# A nanobody against a Clostridium helix-turn-helix domain protein

Our target is a helix-turn-helix domain protein from Clostridium: MIKERLNELPPLITVKEMAQVLRIERSTANEIIYRENFTIIMLKSRRTRIIKEELINWLENNTAKYKFNG

Our starting nanobody, numbered sequentially along its chain: QLQLVESGGGLVQPGGSLRLSCEASGFIVSLNFMGWYRQAPGKQRELVAFISRGGETVYADSVKGRFTISRDNAKNTVYLQMNSLRPEDTAIYYCAKIGGSGDYRSGDGYNYWGKGTPVTVSS

This is the structural model for those sequences.
């Protein structure tokens, strides 16, 4: 479900891709990134990514706390 | 204290090859996200290659198929193999330990940077 959708994503993903795979609003995804201290990679100025491996690990450690559609 | 020491840069003709090395101390390379960035005069610093803790790699489109990031965990070293070099690859290349600090309020990932190693590709 969510893991299948995650498998289709590249190793570095946008906030939009994170929000889409979790089926949440982009603002909620940004809040999670900020609150949970996700690593932000700068490709170039204003082109940022998050790390899919970090998101997967976070989901595995937080499955009981968060209910995502998938 | 964290330290990243790049080496292997130099002057090379177009079509040539170079291998950059980044020896790390003060942390374990395989437990961190690592990358190579470059900055040409008058341009933004840009990510060239990334390697995850699990060993997955990502490349900028401009270098895909020509550059390879790798690591030797026993030597705590990250490499960038650069083949088929072009004049547009001329830049200072920086090794980076990629990652945010524990301060989520800053909103930045805090990279640790080496001093850089210059690469010049000129006919």
């Amino acid at each position: 479900m969510i893991k299948e959708r995650l498998n289709e994503l590249p190793p570095l993903i946008t906030v939009k891709e994170m929000a889409q795979v979790l089926r949440i609003e982009r603002s909620t995804a940004n809040e999670i990134i900020y609150r949970e201290n996700f690593t932000i990679i700068m490709l170039k100025s204003r082109r940022t990514r998050i790390i899919k491996e970090e998101l997967i690990n976070w989901l595995e450690n937080n499955t009981a706390k968060y209910k995502f559609n998938g | 204290q964290l330290q990243l020491v790049e080496s292997g840069g130099g002057l090379v003709q177009p079509g040539g090859s170079l291998r950059l090395s980044c020896e790390a101390s003060g942390f374990i390379v395989s437990l961190n996200f690592m990358g190579w960035y470059r900055q040409a005069p008058g341009k933004q610093r840009e990510l060239v290659a990334f390697i995850s803790r699990g060993g997955e790699t990502v490349y900028a489109d401009s270098v895909k198929g020509r550059f390879t990031i790798s690591r030797d965990n026993a030597k705590n070293t990250v490499y960038l193999q650069m083949n088929s070099l072009r004049p547009e690859d001329t830049a200072i290349y920086y090794c980076a330990k990629i990652g945010g600090s524990g301060d989520y309020r800053s909103g930045d990932g805090y990279n640790y940077w080496g001093k850089g190693t210059p690469v010049t590709v000129s006919s």

Every structure and every effect on binding here comes from a prediction model, so take them as plausible guesses rather than measurements.

## CDR2 and its neighboring loops

We begin with G54S and V58D in the binder's CDR2, together with Y104R in CDR3, and the modelled interface improves. D58 rests against target P11 and L12, as the valine did. S54 only grazes target E53, where glycine made a backbone hydrogen bond, and R104 brushes target N37, where tyrosine had no steady partner.

The pose also shifts. Binder F33 now meets target E53, binder R53 forms a salt bridge with that glutamate, and binder F50 reaches target P11. Meanwhile, framework Y37 and L47 lose their hydrogen bonds to the backbone of target M42 and L43. We cannot credit any single substitution, and all three go forward as the running best.

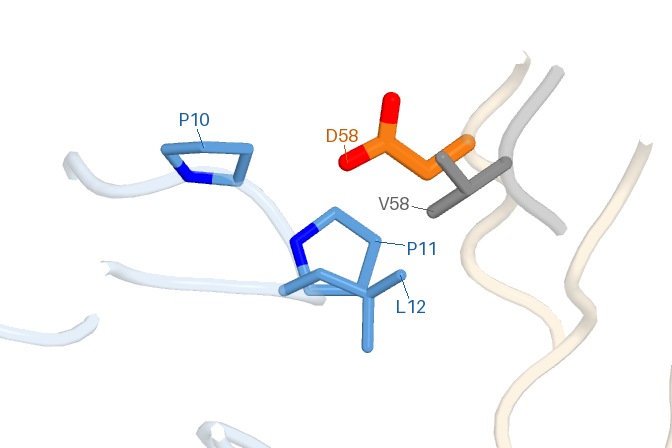
V58D beside target P10, P11 and L12, with the old side chain gray, the new one orange and the target blue. These views use one predicted model apiece and draw its polar contacts as dashes; a bond that most other predictions lack is treated as absent in the text.

Next come S52H in CDR2 and R104Q and D108L in CDR3, computed to be strongly unfavorable. The original residues make only light contacts: S52 with target E53, R104 with target N37, and D108 with target I40 and M42. The variant cannot be placed reliably on the target. Perhaps histidine is too bulky for the serine's space, but we cannot separate the three effects.

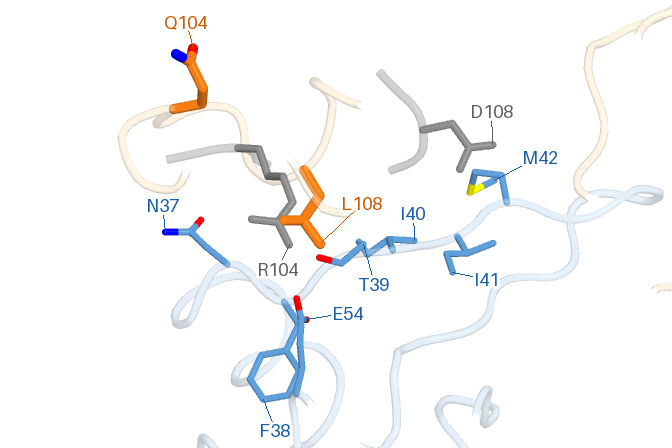
D108L and R104Q laid onto the earlier pose, near target N37 through M42 and E54.

What about F33R alone, in CDR1? The modelled interface deteriorates sharply. F33 lies against target I51, E53 and E54, and with arginine no convincing pose emerges. You might expect those glutamates to welcome a positive charge, but a flat ring covering the isoleucine and the glutamates' carbon stems seems to matter more.

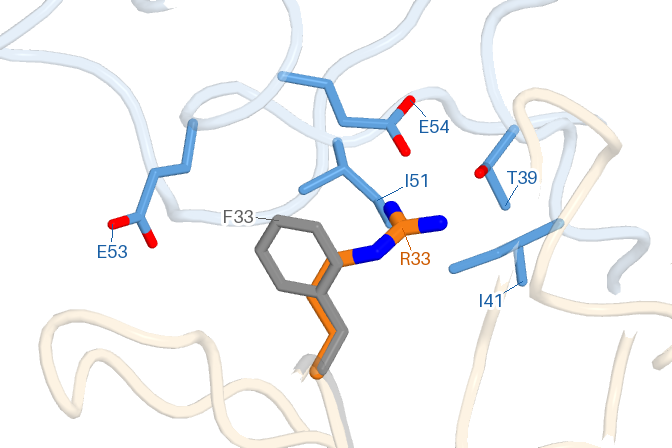
F33R laid onto the earlier pose, among target T39, I41, I51, E53 and E54.

In CDR3, R105K leaves the modelled interface about as good as before. The arginine leans on target Y34, while lysine keeps the charge but finds no steady partner. That contact appears dispensable, and the running best stays as it is.

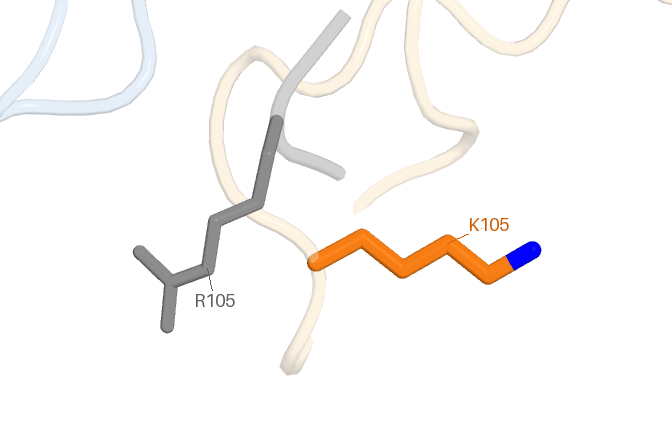
R105K, with the old binder laid onto the new pose.

Now we combine F33M, T57M and D103N, one in each loop, and the result is computed to be very unfavorable. T57 only skims target P11, and D103 target N37, whereas F33 sits firmly against the target. With no trustworthy new pose, we can only suspect that flexible methionine, although hydrophobic, is a poor substitute for the ring.

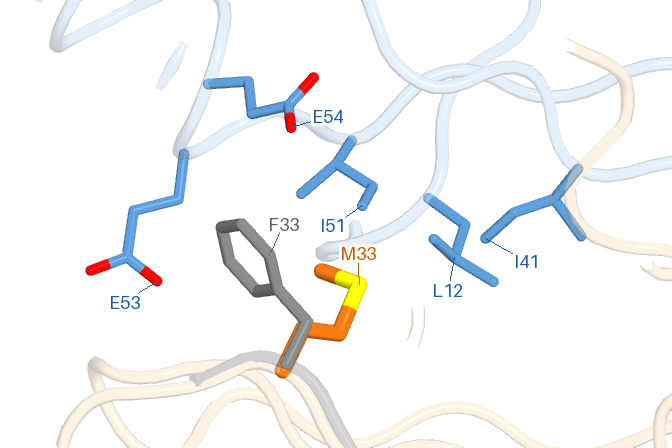
F33M laid onto the earlier pose, with target L12, I41, I51, E53 and E54.

With G107I in CDR3, the computed outcome is essentially unchanged. Glycine brushes target I40; isoleucine settles against target M42, while framework E46 loses its packing against target K44. The gain and the loss may cancel, and we keep the glycine.

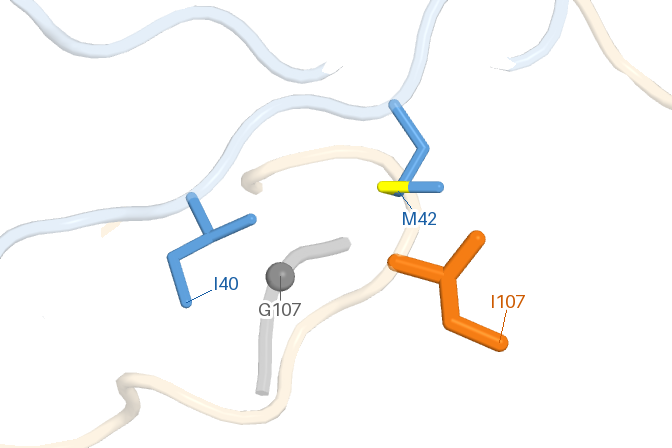
G107I beside target I40 and M42.

## Around target L12, I41 and I51, and out to the rim

The next variant carries F50Y in CDR2 with D103P and R104S in CDR3, and its modelled interface deteriorates badly. In the running best, F50 nestles among target P11, L12, I41 and I51, all nonpolar, while D103 and R104 just reach target N37. The variant has no dependable pose. Either the added hydroxyl or an altered CDR3 could be responsible.

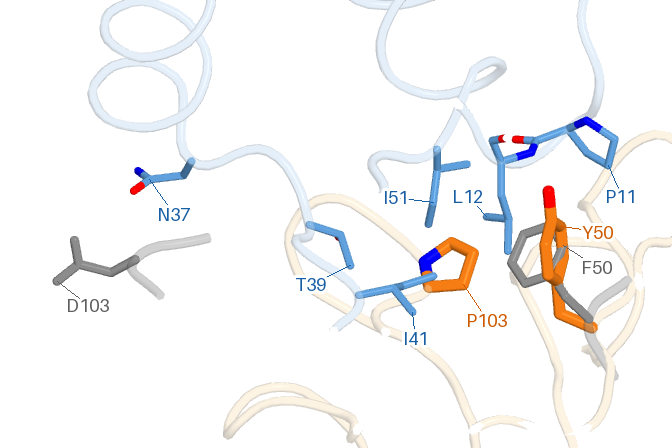
F50Y and D103P laid onto the earlier pose, with target P11, L12, N37, T39, I41 and I51.

Taken by itself, F50Y is also computed to be strongly unfavorable, again without a reliable pose. So one hydroxyl is enough. A buried polar group gives up its hydrogen bonds to water, and this nonpolar patch probably offers nothing in exchange.

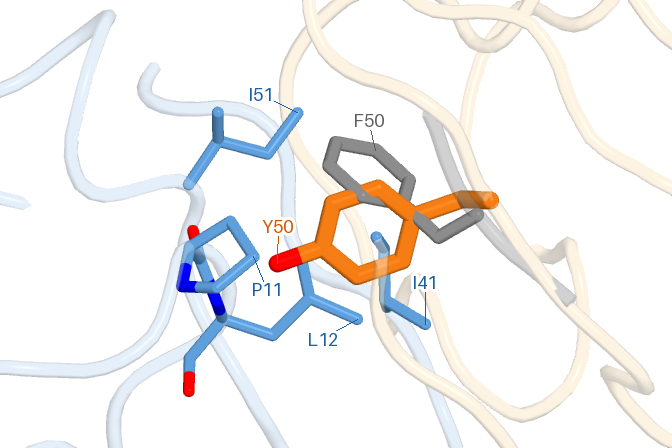
F50Y laid onto the earlier pose, among target P11, L12, I41 and I51.

F33M returns, now with T57I and D108M, and the modelled interface deteriorates steeply. T57 and D108 have only glancing contacts, with target P11 and with target I40 and M42, and the new ones cannot be read with confidence. Both methionine variants remove the ring from target I51, which strengthens our suspicion of F33M without isolating it.

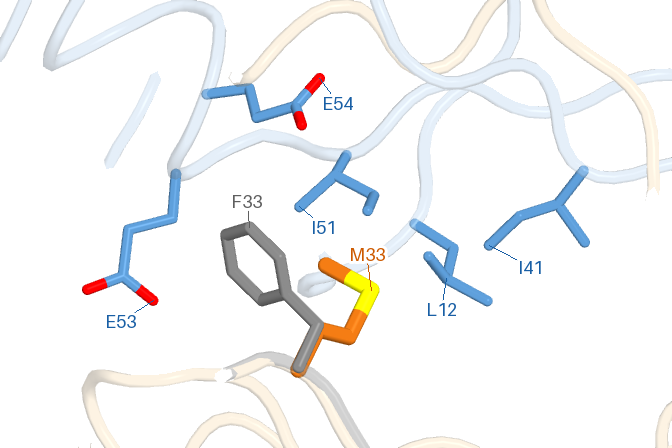
F33M overlaid on the earlier pose, near target L12, I41, I51, E53 and E54.

Elsewhere in CDR1 we have I28T, which is computed to be favorable. Neither isoleucine nor the smaller, more polar threonine holds a steady contact with the target, so the contacts do not explain the gain. T28 joins the running best.

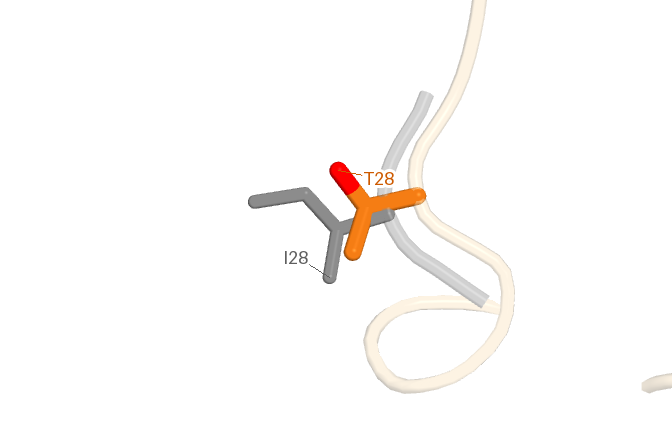
I28T, with no target residue close enough to draw.

On that background, F33G, S52V and S106T make the modelled interface deteriorate severely, leaving no credible pose. Glycine removes the ring that covers target I51, E53 and E54. Valine lacks the hydroxyl of S52, which by now hydrogen bonds to target E53. Both seem likelier causes than the mild change at CDR3's S106, which grazes target I40.

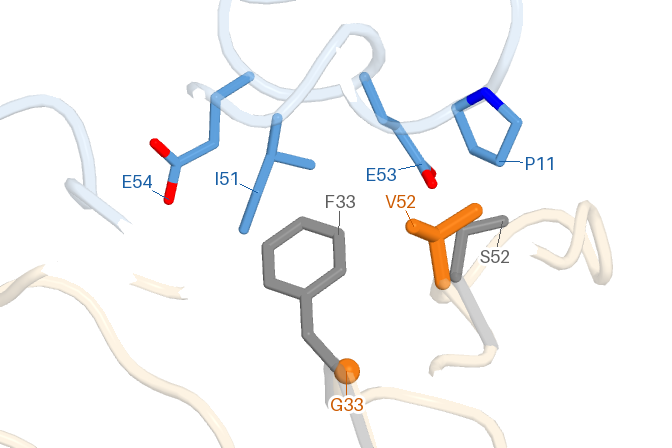
F33G and S52V laid onto the earlier pose, with target P11, I51, E53 and E54.

D108Y, in CDR3, is computed to be about neutral. Aspartate makes a faint contact with target M42, and tyrosine makes no lasting one. The larger ring apparently finds nothing to cover, and we keep D108.

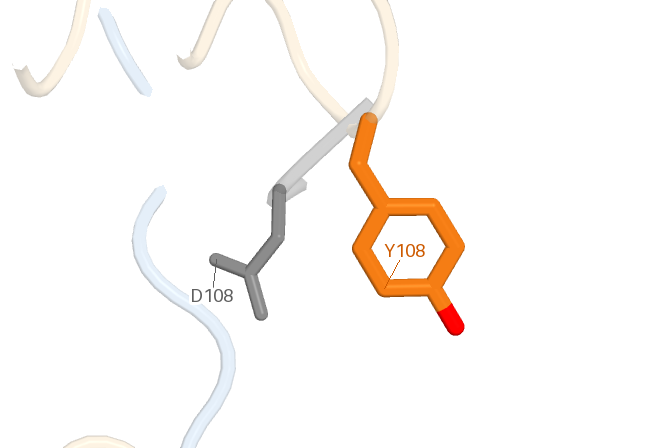
D108Y, with the old binder laid onto the new pose.

Back in CDR2, F50Q is computed to be highly unfavorable. The model can no longer settle the binder on the target. Like tyrosine, glutamine would bring a polar group to target P11, L12, I41 and I51, and it gives up the aromatic surface too, so the same mismatch is plausible.

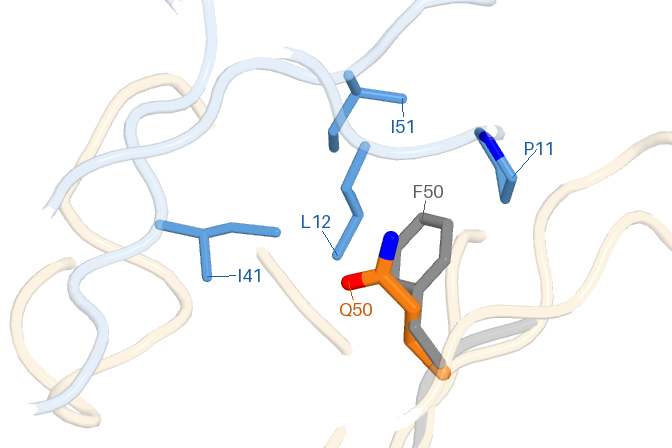
F50Q laid onto the earlier pose, among target P11, L12, I41 and I51.

Further along CDR2 comes D58W, and the modelled interface improves. Aspartate lies against target P11 and L12, whereas tryptophan spans target L12 and L43. A broad ring presumably suits these leucines better than a carboxylate does, extending the nonpolar contact beside binder F50. We carry W58 forward in the running best.

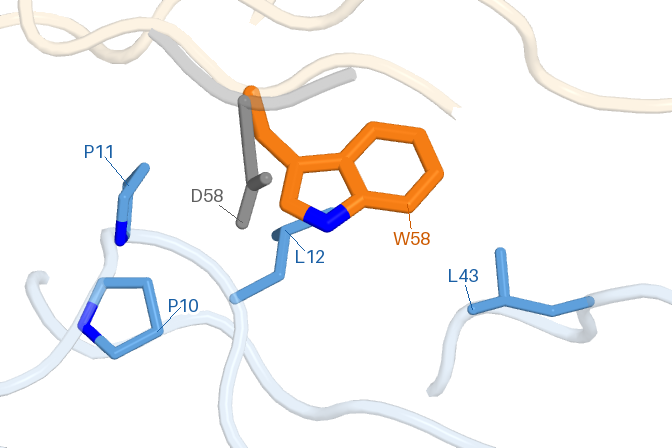
D58W beside target P10, P11, L12 and L43.

With W58 in place, we see F50Y again, and the modelled interface deteriorates greatly. This time there is a shifted pose to inspect. Tyrosine keeps target L12 and I41 but loses P11 and I51. Binder F33 lets go of target E54, and the backbone hydrogen bonds from binder R53 to target E53 and from binder G107 to target I40 disappear. Framework Y37 and L47 regain their bonds to target M42 and L43, evidently without making up the difference.

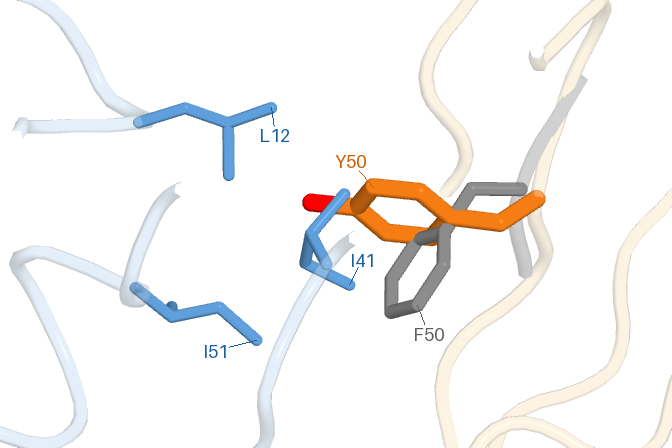
F50Y near target L12, I41 and I51, with the old binder laid onto the new pose.

Now take F33K, T57S and G99T, spread across the three loops: together they are computed to be very unfavorable. The binder adopts a different pose. K33 meets target N37 instead of I51, E53 and E54, and S57 loses the light touch on target P11. Where G99 grazed target T39, threonine skims target E36 through T39 and E54. Losing F33 is again a plausible cause, though it is not isolated here.

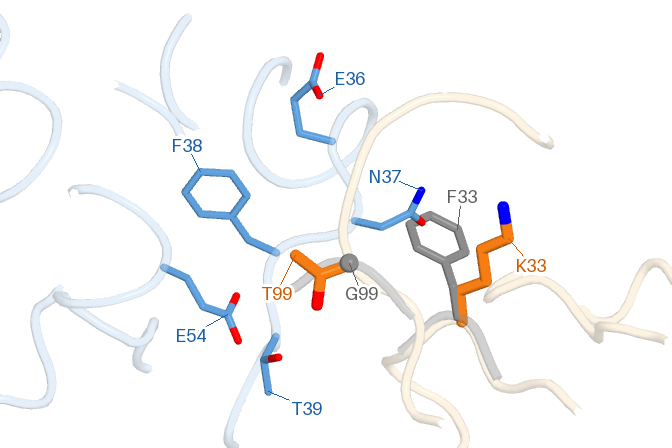
F33K and G99T near target E36 through T39 and E54, with the old binder laid onto the new pose.

## Beside target N37 and E53

D103R reverses a charge in CDR3, and the modelled interface holds level. Aspartate has no steady partner at this stage; arginine just reaches target N37, and binder R53 gains packing against target E53. Charge seems to matter little at this position, and we keep D103.

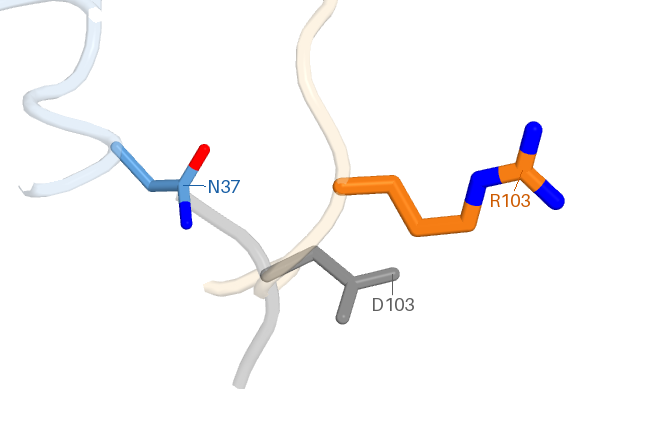
D103R beside target N37.

Combining S54N and T57I in CDR2 with D103W makes little computed difference. N54 keeps the serine's backbone hydrogen bond to target E53 and adds packing against it, as does binder R53. I57 grazes target P11 as threonine did, and W103 stays as unengaged as the aspartate. The extra contact brings no clear benefit, so the running best stands.

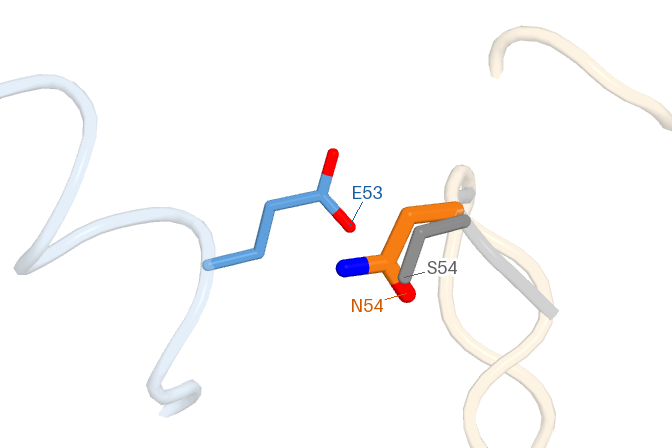
S54N beside target E53.

R105Q, in CDR3, is likewise computed to be neutral. Arginine now brushes target N37 through I40, and glutamine reaches only I40. As with lysine earlier, shedding this arginine's contacts seems to cost little, and the substitution is not kept.

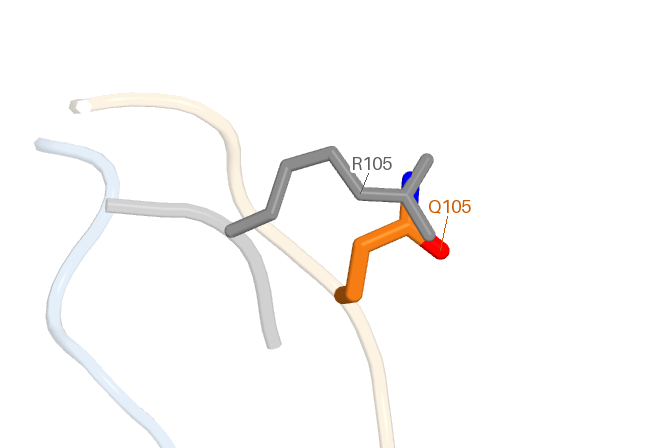
R105Q, with no target residue close enough to draw.

## The whole interface

The best design overall carries I28T, G54S, V58W and Y104R, and its modelled interface is far better than the starting one. Here is its sequence: QLQLVESGGGLVQPGGSLRLSCEASGFTVSLNFMGWYRQAPGKQRELVAFISRSGETWYADSVKGRFTISRDNAKNTVYLQMNSLRPEDTAIYYCAKIGGSGDRRSGDGYNYWGKGTPVTVSS

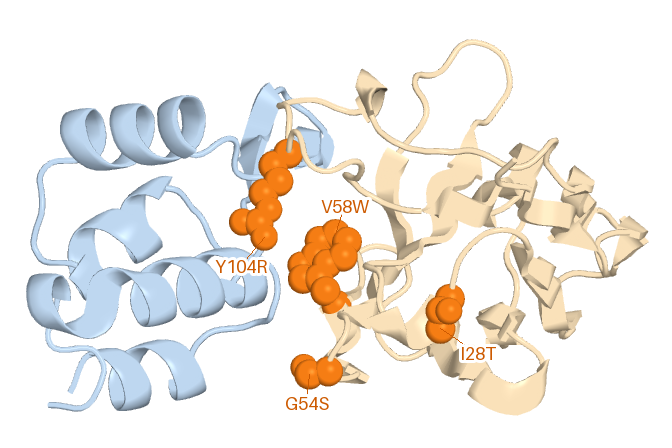
The final complex, with the target pale blue, the binder pale orange and side chains that differ from the start as orange spheres.

So what does this target want? Above all, the predictions favor phenylalanine at binder positions 50 and 33: F50 on target P11, L12, I41 and I51, and F33 across target I51, E53 and E54. They also favor a large aromatic at position 58, reaching target L12 and L43. Binder L47 and I98 add nonpolar contacts with target L43 and I41, though neither is varied here.

Polar contacts surround that core in the final, confidently predicted interface. Binder S52 and the backbone at positions 53 and 54 hydrogen bond to target E53, while binder E46 and E56 form salt bridges with target K44 and K52. In CDR3, R104 lies against target N37 and F38, and S106 and G107 hold target I40 through packing and a backbone hydrogen bond. Threonine is favored at position 28, for reasons the contacts do not reveal.

Binder positions 103, 105, 107 and 108 tolerate the single substitutions tried, without gain. Replacing S52 calls for caution, although that evidence comes only from combined substitutions. What the predictions most clearly tell us to avoid is giving up the ring at position 33, or putting a polar group, even one hydroxyl, at position 50.